Biochemist: The target is a four helix bundle protein from Saprospirales, possibly a single domain of it: MNPDSIERLKNRFKIWAVETIKFARNLPRDEEYMILRKQMIRSASGGAANYRAACRSKSDRDFINKLKIVEEEIDETMFWIEMIDMLRDEERYKNESVYREANELLSITIASIITTRKRLARLPS

The starting nanobody, numbered sequentially along its chain, is: EVQLVESGGGLVQAGGSLRLSCAASGSIANARFVGWYRQAPGKQRVVVASILDGGSPIYSNSVKGRFTISRDNAKNTVYLQMNSLKPEDTAVYYCWLYRKGLGSYWGQGTQVTVSS

Modelled complex:
């Protein structure tokens, strides 16, 4: 990807993390939601921060390792959103903008890992 | 791959107690979340009780003070102690866990029936 596309994707992760924090702040204040809110904020922020770190990786191997962390943080964020819906006795998570964006960022992250692994596999040992 | 098998369900009179167990085929020590949900006939699945990997339990309002969730990482087992049971607790109870990077795993369920 060209440098402008990399900067746009870094921004996209940051915006997604902020929107996820806003979503979490609007949850009910009951203890169970406050616990899940804390977890969700941590994983979304971690996803954005680790993507930024991956963009400064030292090698393709380092890039893959950092992107695997990003993948895990995005998936965890999606899990907390799904759990919140089960607590609210609702099935709205598929329509939540932060969930849909997480799913797109997850797909991009997985594709980037696959592409980088293919490049490594073609290199002489 | 983790498989979850629930046991301990059955028929009990109101005010009674049951202890559910969930045996996992793999380690639960690194699960981000383990818990129980239930589904009554014609109703949606709802969370009953859960434990995060830091040991923080979460209970639905309908079971707080009556149910206690615990886990034994050495035995790869999650427990739900259900006291002061009510007819409204009648449901199929499912074990559920989430492992970071690997996803969610669900059991087949165990029936709990509380008669008045």
């Amino acid at each position: 990807m060209n440098p402008d596309s990399i900067e746009r994707l870094k921004n996209r992760f940051k915006i997604w993390a902020v929107e996820t924090i806003k979503f979490a702040r609007n949850l009910p204040r009951d203890e169970e939601y406050m616990i899940l809110r804390k977890q969700m904020i941590r994983s979304a922020s971690g996803g954005a921060a680790n993507y930024r770190a991956a963009c400064r990786s030292k090698s393709d191997r380092d890039f893959i390792n950092k992107l695997k962390i990003v993948e895990e943080e995005i998936d965890e964020t999606m899990f907390w959103i799904e759990m919140i819906d089960m607590l609210r006795d609702e099935e709205r998570y598929k329509n939540e903008s932060v969930y849909r964006e997480a799913n797109e960022l997850l797909s991009i992250t997985i594709a980037s890992i696959i592409t980088t692994r293919k490049r490594l596999a073609r290199l002489p040992s | 791959e983790v498989q979850l098998v629930e046991s301990g369900g059955g028929l009990v009179q109101a005010g009674g107690s049951l202890r559910l167990s969930c045996a996992a085929s793999g380690s639960i020590a690194n699960a981000r979340f383990v818990g129980w949900y239930r589904q009554a006939p014609g109703k949606q699945r709802v969370v009953v009780a859960s434990i995060l990997d830091g040991g923080s339990p979460i209970y639905s309002n309908s079971v707080k003070g009556r149910f206690t969730i615990s886990r034994d990482n050495a035995k790869n087992t999650v427990y739900l102690q259900m006291n002061s049971l009510k007819p409204e607790d009648t449901a199929v109870y499912y074990c559920w866990l989430y492992r970071k990077g690997l996803g969610s795993y669900w059991g087949q369920g165990t029936q709990v029936t509380v008669s008045s």

Structural biologist: Nothing here is measured, so every structure and every effect on binding is a computed prediction.

Biochemist: How would you classify the effect of the binder mutations Pro57Leu/Ser104Thr: is binding increased, decreased or unchanged?

Structural biologist: Increased, by prediction, so this candidate becomes the parent sequence. Position 57 in CDR2 only grazes the target's Ile35, and position 104 in CDR3 only grazes its Phe79, both before and after. The contacts don't explain the gain, and neither mutation can be credited alone.

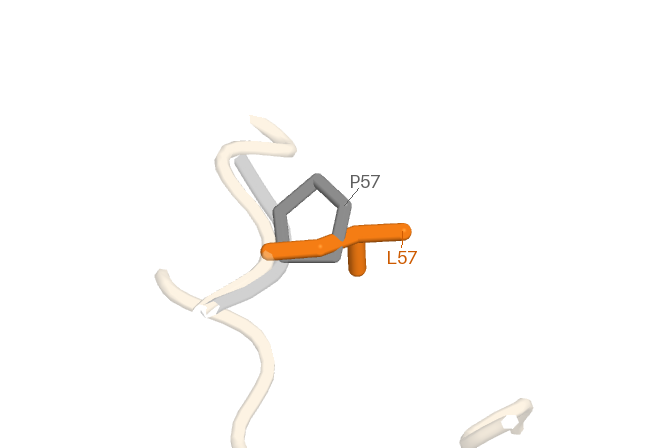
Pro57Leu, with the old side chain gray and the new one orange; target residues, blue in the close-ups, are too distant to be drawn here. Here and below, any dashes link polar atoms that lie close in one sampled model; the description keeps to bonds found in a majority of the models.

Biochemist: Would ordering Arg32Trp/Ser56Ile give me a better binder than I have now?

Structural biologist: No, a far worse one is predicted. In the parent sequence, Arg32 in CDR1 forms a salt bridge with the target's Glu76 and a hydrogen bond to its Gln39, while Ser56 in CDR2 rests against its Ile35. The candidate cannot be placed reliably on the target. A bulky, uncharged tryptophan cannot keep that salt bridge, which may matter, but Ile56 could also be responsible.

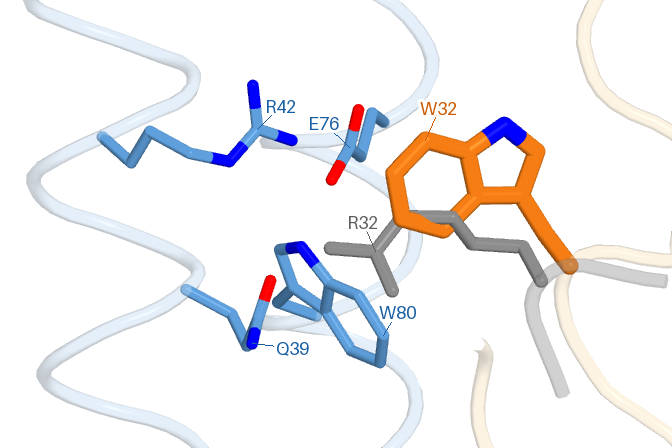
Arg32Trp, with the target's Gln39, Arg42, Glu76 and Trp80.

Biochemist: Should I expect Arg32Lys to boost binding?

Structural biologist: Yes, a boost is predicted, and Lys32 joins the parent sequence. Lysine keeps the salt bridge to the target's Glu76 and, like arginine, sits near the like-charged Arg42. It gives up the hydrogen bond to Gln39 and the close packing against Glu76, so those appear dispensable. Perhaps a slimmer cation fits more easily, though no new contact accounts for the improvement.

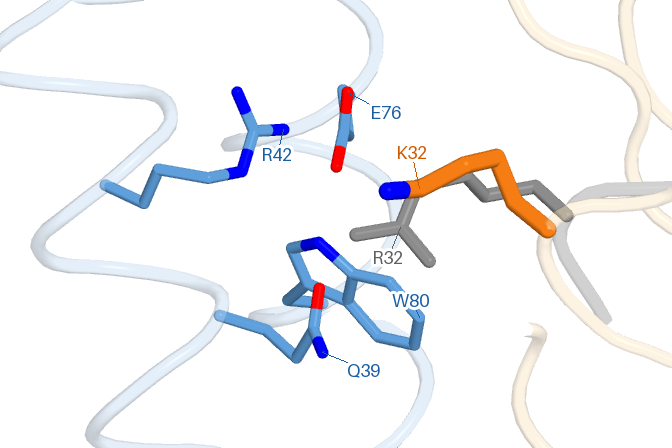
Arg32Lys, with the target's Gln39, Arg42, Glu76 and Trp80.

Biochemist: Does Phe33Tyr increase binding, decrease it or leave it unchanged?

Structural biologist: It decreases predicted binding sharply. Phe33 in CDR1 lies against a hydrophobic patch formed by the target's Phe79, Trp80 and Met83, and with tyrosine no convincing complex emerges. The only addition is a hydroxyl, so I infer that the site lacks either room for it or a partner to repay the cost of burying it.

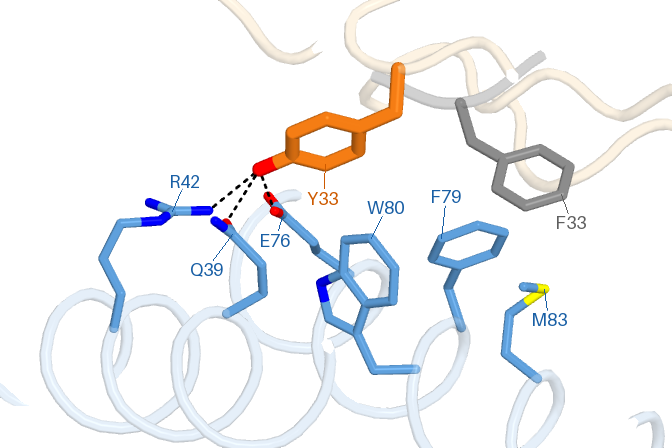
Phe33Tyr, with the target's Gln39, Arg42, Glu76, Phe79, Trp80 and Met83.

Biochemist: Would I get a better binder by ordering Phe33Val?

Structural biologist: Yes, a better one is predicted, and the parent sequence now takes Val33. Valine still touches the target's Phe79 and Trp80 but no longer reaches Met83. Meanwhile the binder's Trp96 trades contact with Met86 for Met83, and its Ile58 leaves Met83. A smaller nonpolar side chain may let the surfaces settle together better, which would also fit the result with tyrosine.

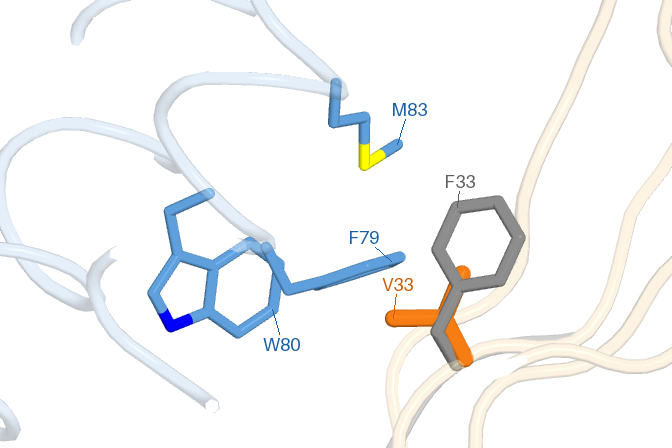
Phe33Val, with the target's Phe79, Trp80 and Met83.

Biochemist: Is Ala29Ser/Gly54Asp likely to boost binding?

Structural biologist: No, expect essentially no change, so the parent sequence stays. Position 29 in CDR1 makes no lasting contact with either side chain. In CDR2, Asp54 adds a hydrogen bond to the target's Gln39 where glycine had no stable contact. That bond may merely replace one to water, leaving little net benefit.

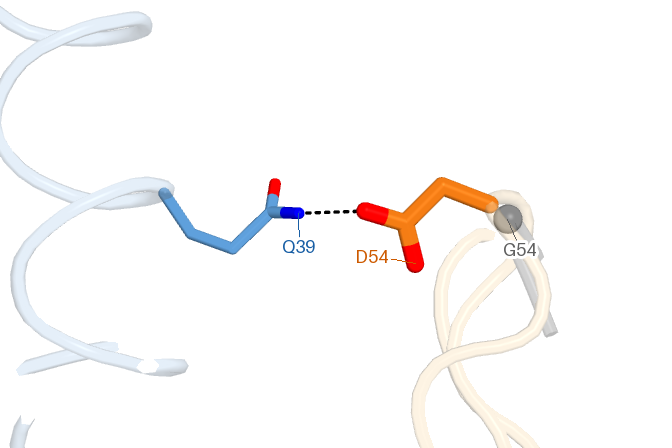
Gly54Asp, with the target's Gln39.

Biochemist: How would you classify the effect of Leu52Pro/Trp96Arg on binding?

Structural biologist: Decreased, in the prediction. Leu52 in CDR2 nestles against the target's Gln39 and Trp80, whereas proline only brushes them and Ile35. Trp96 in CDR3 covers the target's Phe79 and Met83, but arginine retains only Phe79 and brings a charge to a greasy surface. Both mutations thin the packing, so either could cause the decline.

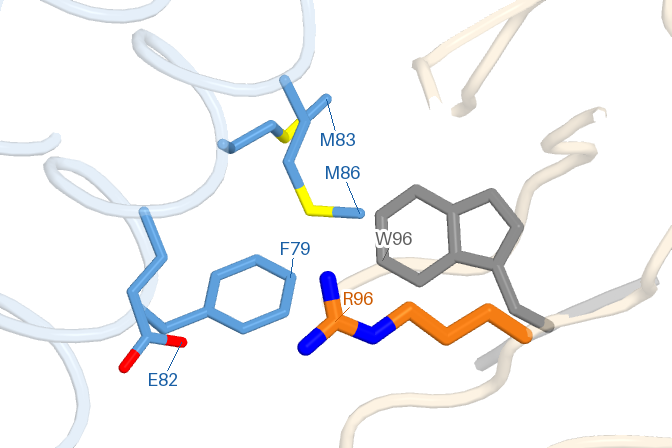
Trp96Arg, with the target's Phe79, Glu82, Met83 and Met86.

Biochemist: Would ordering Lys100Arg get me a better binder?

Structural biologist: No, an equivalent one is predicted, and lysine stays. Lys100 in CDR3 lies against the target's Glu72 and forms salt bridges with Glu73 and Glu76. Arginine bridges to Glu72 as well and leans on Glu76, while remaining near the target's Arg42. Either cation seems to satisfy this acidic cluster.

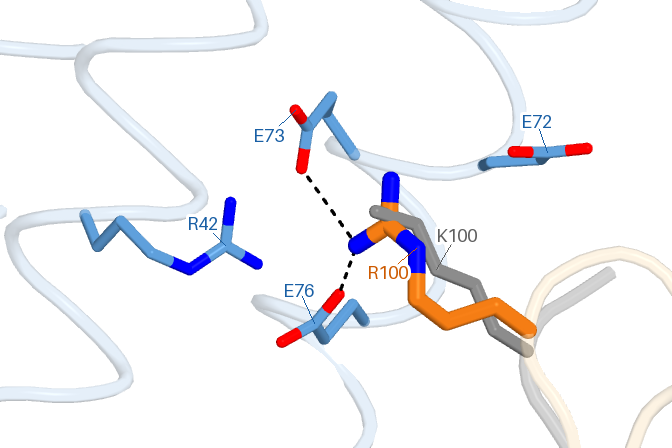
Lys100Arg, with the target's Arg42, Glu72, Glu73 and Glu76.

Biochemist: Should I expect a boost from Asn30Ser?

Structural biologist: No, predicted binding is about the same, and the mutation is not kept. Neither asparagine nor serine at this CDR1 position holds a contact with the target, so exchanging one small polar group for another probably has little to act on.

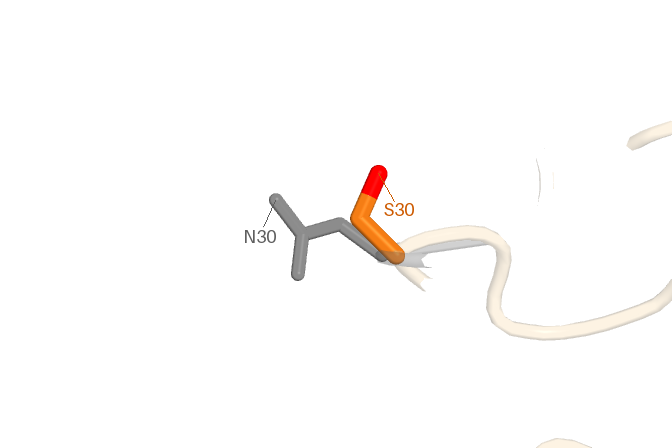
Asn30Ser, with no target residue near enough to be drawn.

Biochemist: With Tyr98Glu, is binding increased, decreased or unchanged?

Structural biologist: Greatly decreased, as modelled. Tyr98 in CDR3 hydrogen-bonds to the target's Asp75 and the backbone of Glu76, and packs against Glu76 and Phe79. Glutamate keeps only the Phe79 contact and puts a negative charge beside Asp75. The binder's Lys100 also loses its salt bridge to Glu73. Repulsion probably compounds the lost bonds, and easing Lys32 and Lys100 away from the target's Arg42 does not compensate.

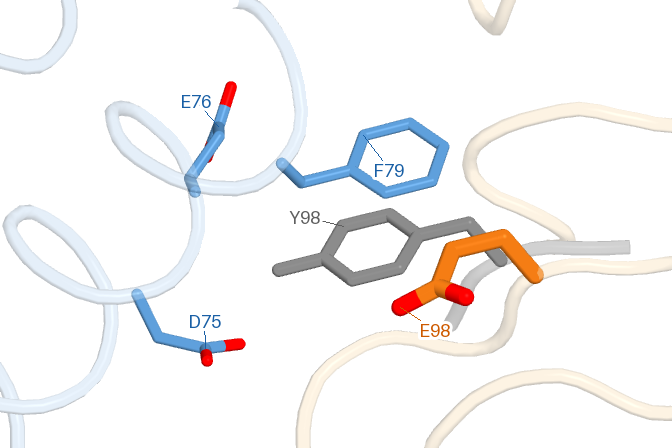
Tyr98Glu, with the target's Asp75, Glu76 and Phe79.

Biochemist: If I order Ala29Ser/Lys100Arg, do I get a better binder?

Structural biologist: No, the prediction is an equivalent binder, so neither mutation is adopted. The binder's Ser29, like alanine, makes no stable contact. Arg100 forms salt bridges with the target's Glu72, Glu73 and Glu76, this time without sitting close to Arg42. Even that tidier arrangement of charges brings no computed advantage.

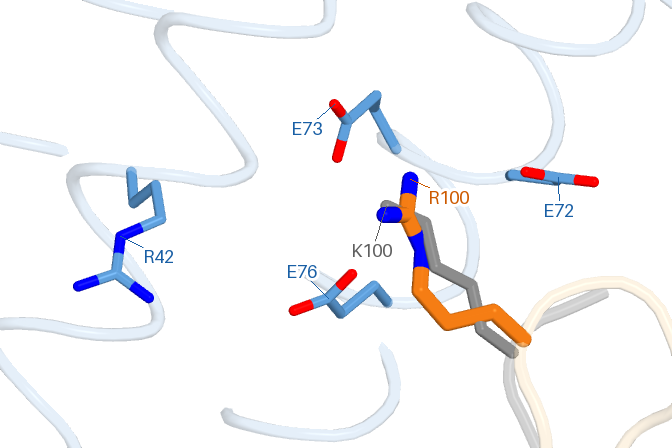
Lys100Arg, with the target's Arg42, Glu72, Glu73 and Glu76.

Biochemist: Should I expect Arg99Phe/Lys100Arg to boost binding?

Structural biologist: No, expect no real change, and the parent sequence stands. Position 99 in CDR3 does not engage the target as arginine or phenylalanine, so the ring finds nothing to bury against. Arg100 preserves lysine's salt bridges to the target's Glu73 and Glu76 but drops the contact with Glu72. Again, the charge seems to matter more than which residue carries it.

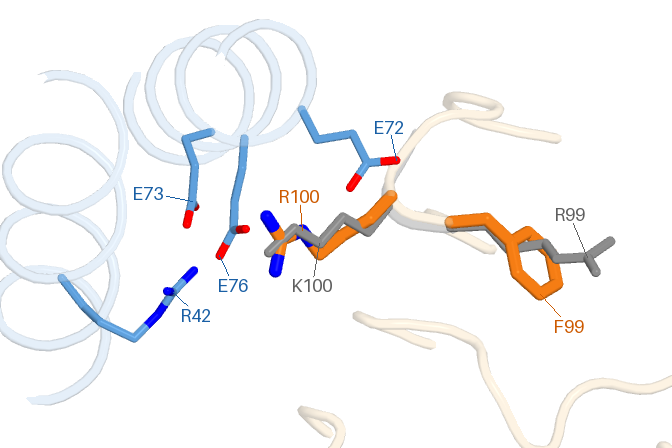
Arg99Phe and Lys100Arg, with the target's Arg42, Glu72, Glu73 and Glu76.

Biochemist: How would you classify Ser56Asp/Ile58Asp?

Structural biologist: Predicted binding is much decreased. In CDR2, Ser56 touches the target's Ile35, and Ile58 fits against its Glu32, Ile35, Leu36 and Leu87. With both aspartates, there is no dependable binding geometry. Negative charges on a largely hydrophobic surface, close to the target's Glu32, are a plausible cause, though I can't divide the effect between them.

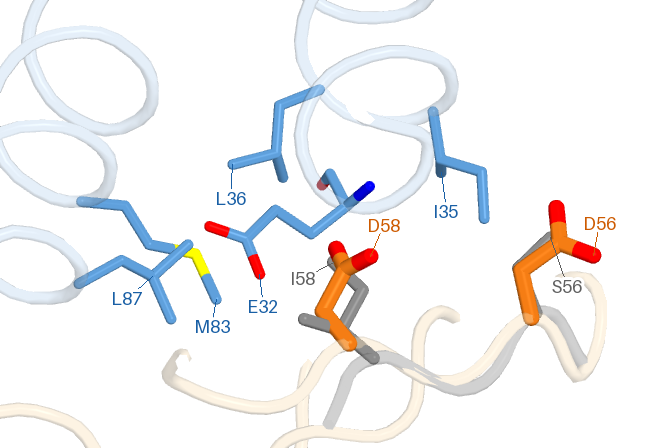
Ser56Asp and Ile58Asp, with the target's Glu32, Ile35, Leu36, Met83 and Leu87.

Biochemist: Would ordering Ser50Thr give me a better binder?

Structural biologist: No, a comparable one is predicted, so serine stays. Ser50 in CDR2 just skims the target's Met83, and threonine, with its extra methyl, makes firmer contact. The added packing is apparently too modest to matter.

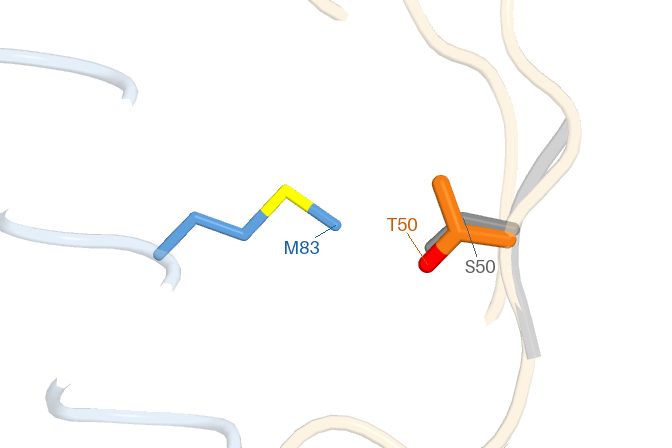
Ser50Thr, with the target's Met83.

Biochemist: Can I expect Tyr98His to boost binding?

Structural biologist: No, expect a decline. Histidine still meets the target's Phe79 and hydrogen-bonds to Glu76, but it loses tyrosine's bond to Asp75 and its packing against Glu76. The binder's Lys100 also loses its salt bridge to Glu76. The shorter ring probably cannot span the site as tyrosine does, although it avoids the repulsion that may make glutamate worse still.

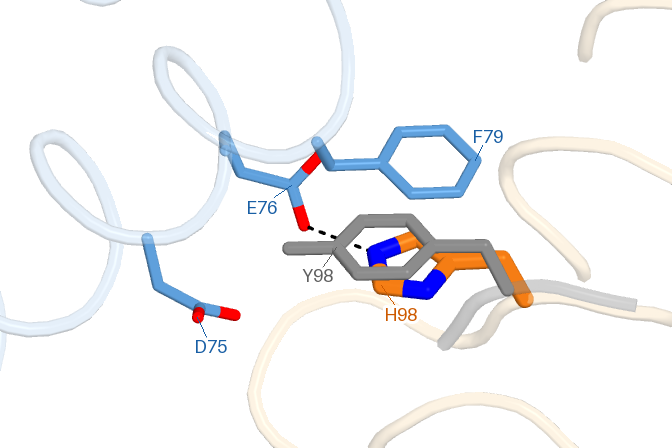
Tyr98His, with the target's Asp75, Glu76 and Phe79.

Biochemist: Which sequence comes out best overall?

Structural biologist: The one carrying Arg32Lys/Phe33Val/Pro57Leu/Ser104Thr. It is predicted to bind far better than the starting nanobody, with moderate confidence in the modelled interface: EVQLVESGGGLVQAGGSLRLSCAASGSIANAKVVGWYRQAPGKQRVVVASILDGGSLIYSNSVKGRFTISRDNAKNTVYLQMNSLKPEDTAVYYCWLYRKGLGTYWGQGTQVTVSS

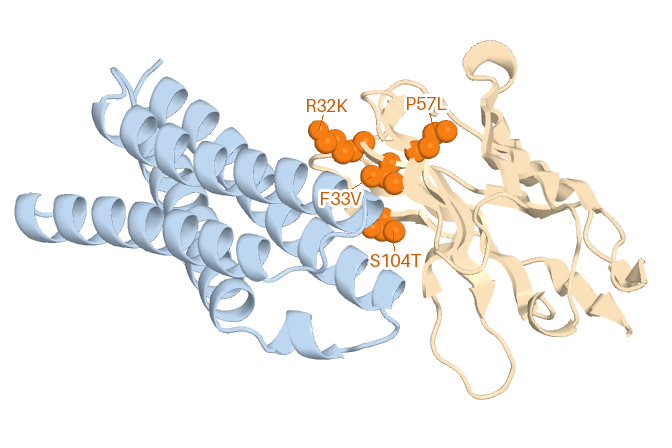
The final complex, with the target pale blue, the binder pale orange and the side chains that differ from the start as orange spheres.

Biochemist: What does this target want from a binder?

Structural biologist: The predictions favor nonpolar cover for its hydrophobic helical face. The binder's compact Val33, with Leu52 and Trp96, covers the target's Phe79, Trp80 and Met83, while Ile58 meets its Ile35, Leu36 and Leu87. From the framework, Tyr37 and Val47 contact the target's Met86, with Val47 adding a backbone hydrogen bond.

For the acidic residues alongside, they favor lysine at binder position 32 and either lysine or arginine at 100, facing the target's Glu76 and its neighbors, while framework Lys64 pairs with its Glu32. Binder position 98 does best as tyrosine, combining ring packing with a hydrogen bond to the target's Asp75.

They argue against tyrosine at binder position 33 and glutamate or histidine at 98. Less certainly, since these mutations come in pairs, they disfavor tryptophan at 32, proline at 52, arginine at 96 and aspartates at 56 and 58. Extra contacts alone promise little, and the predictions favor preserving the hydrophobic fit and the complementary charges.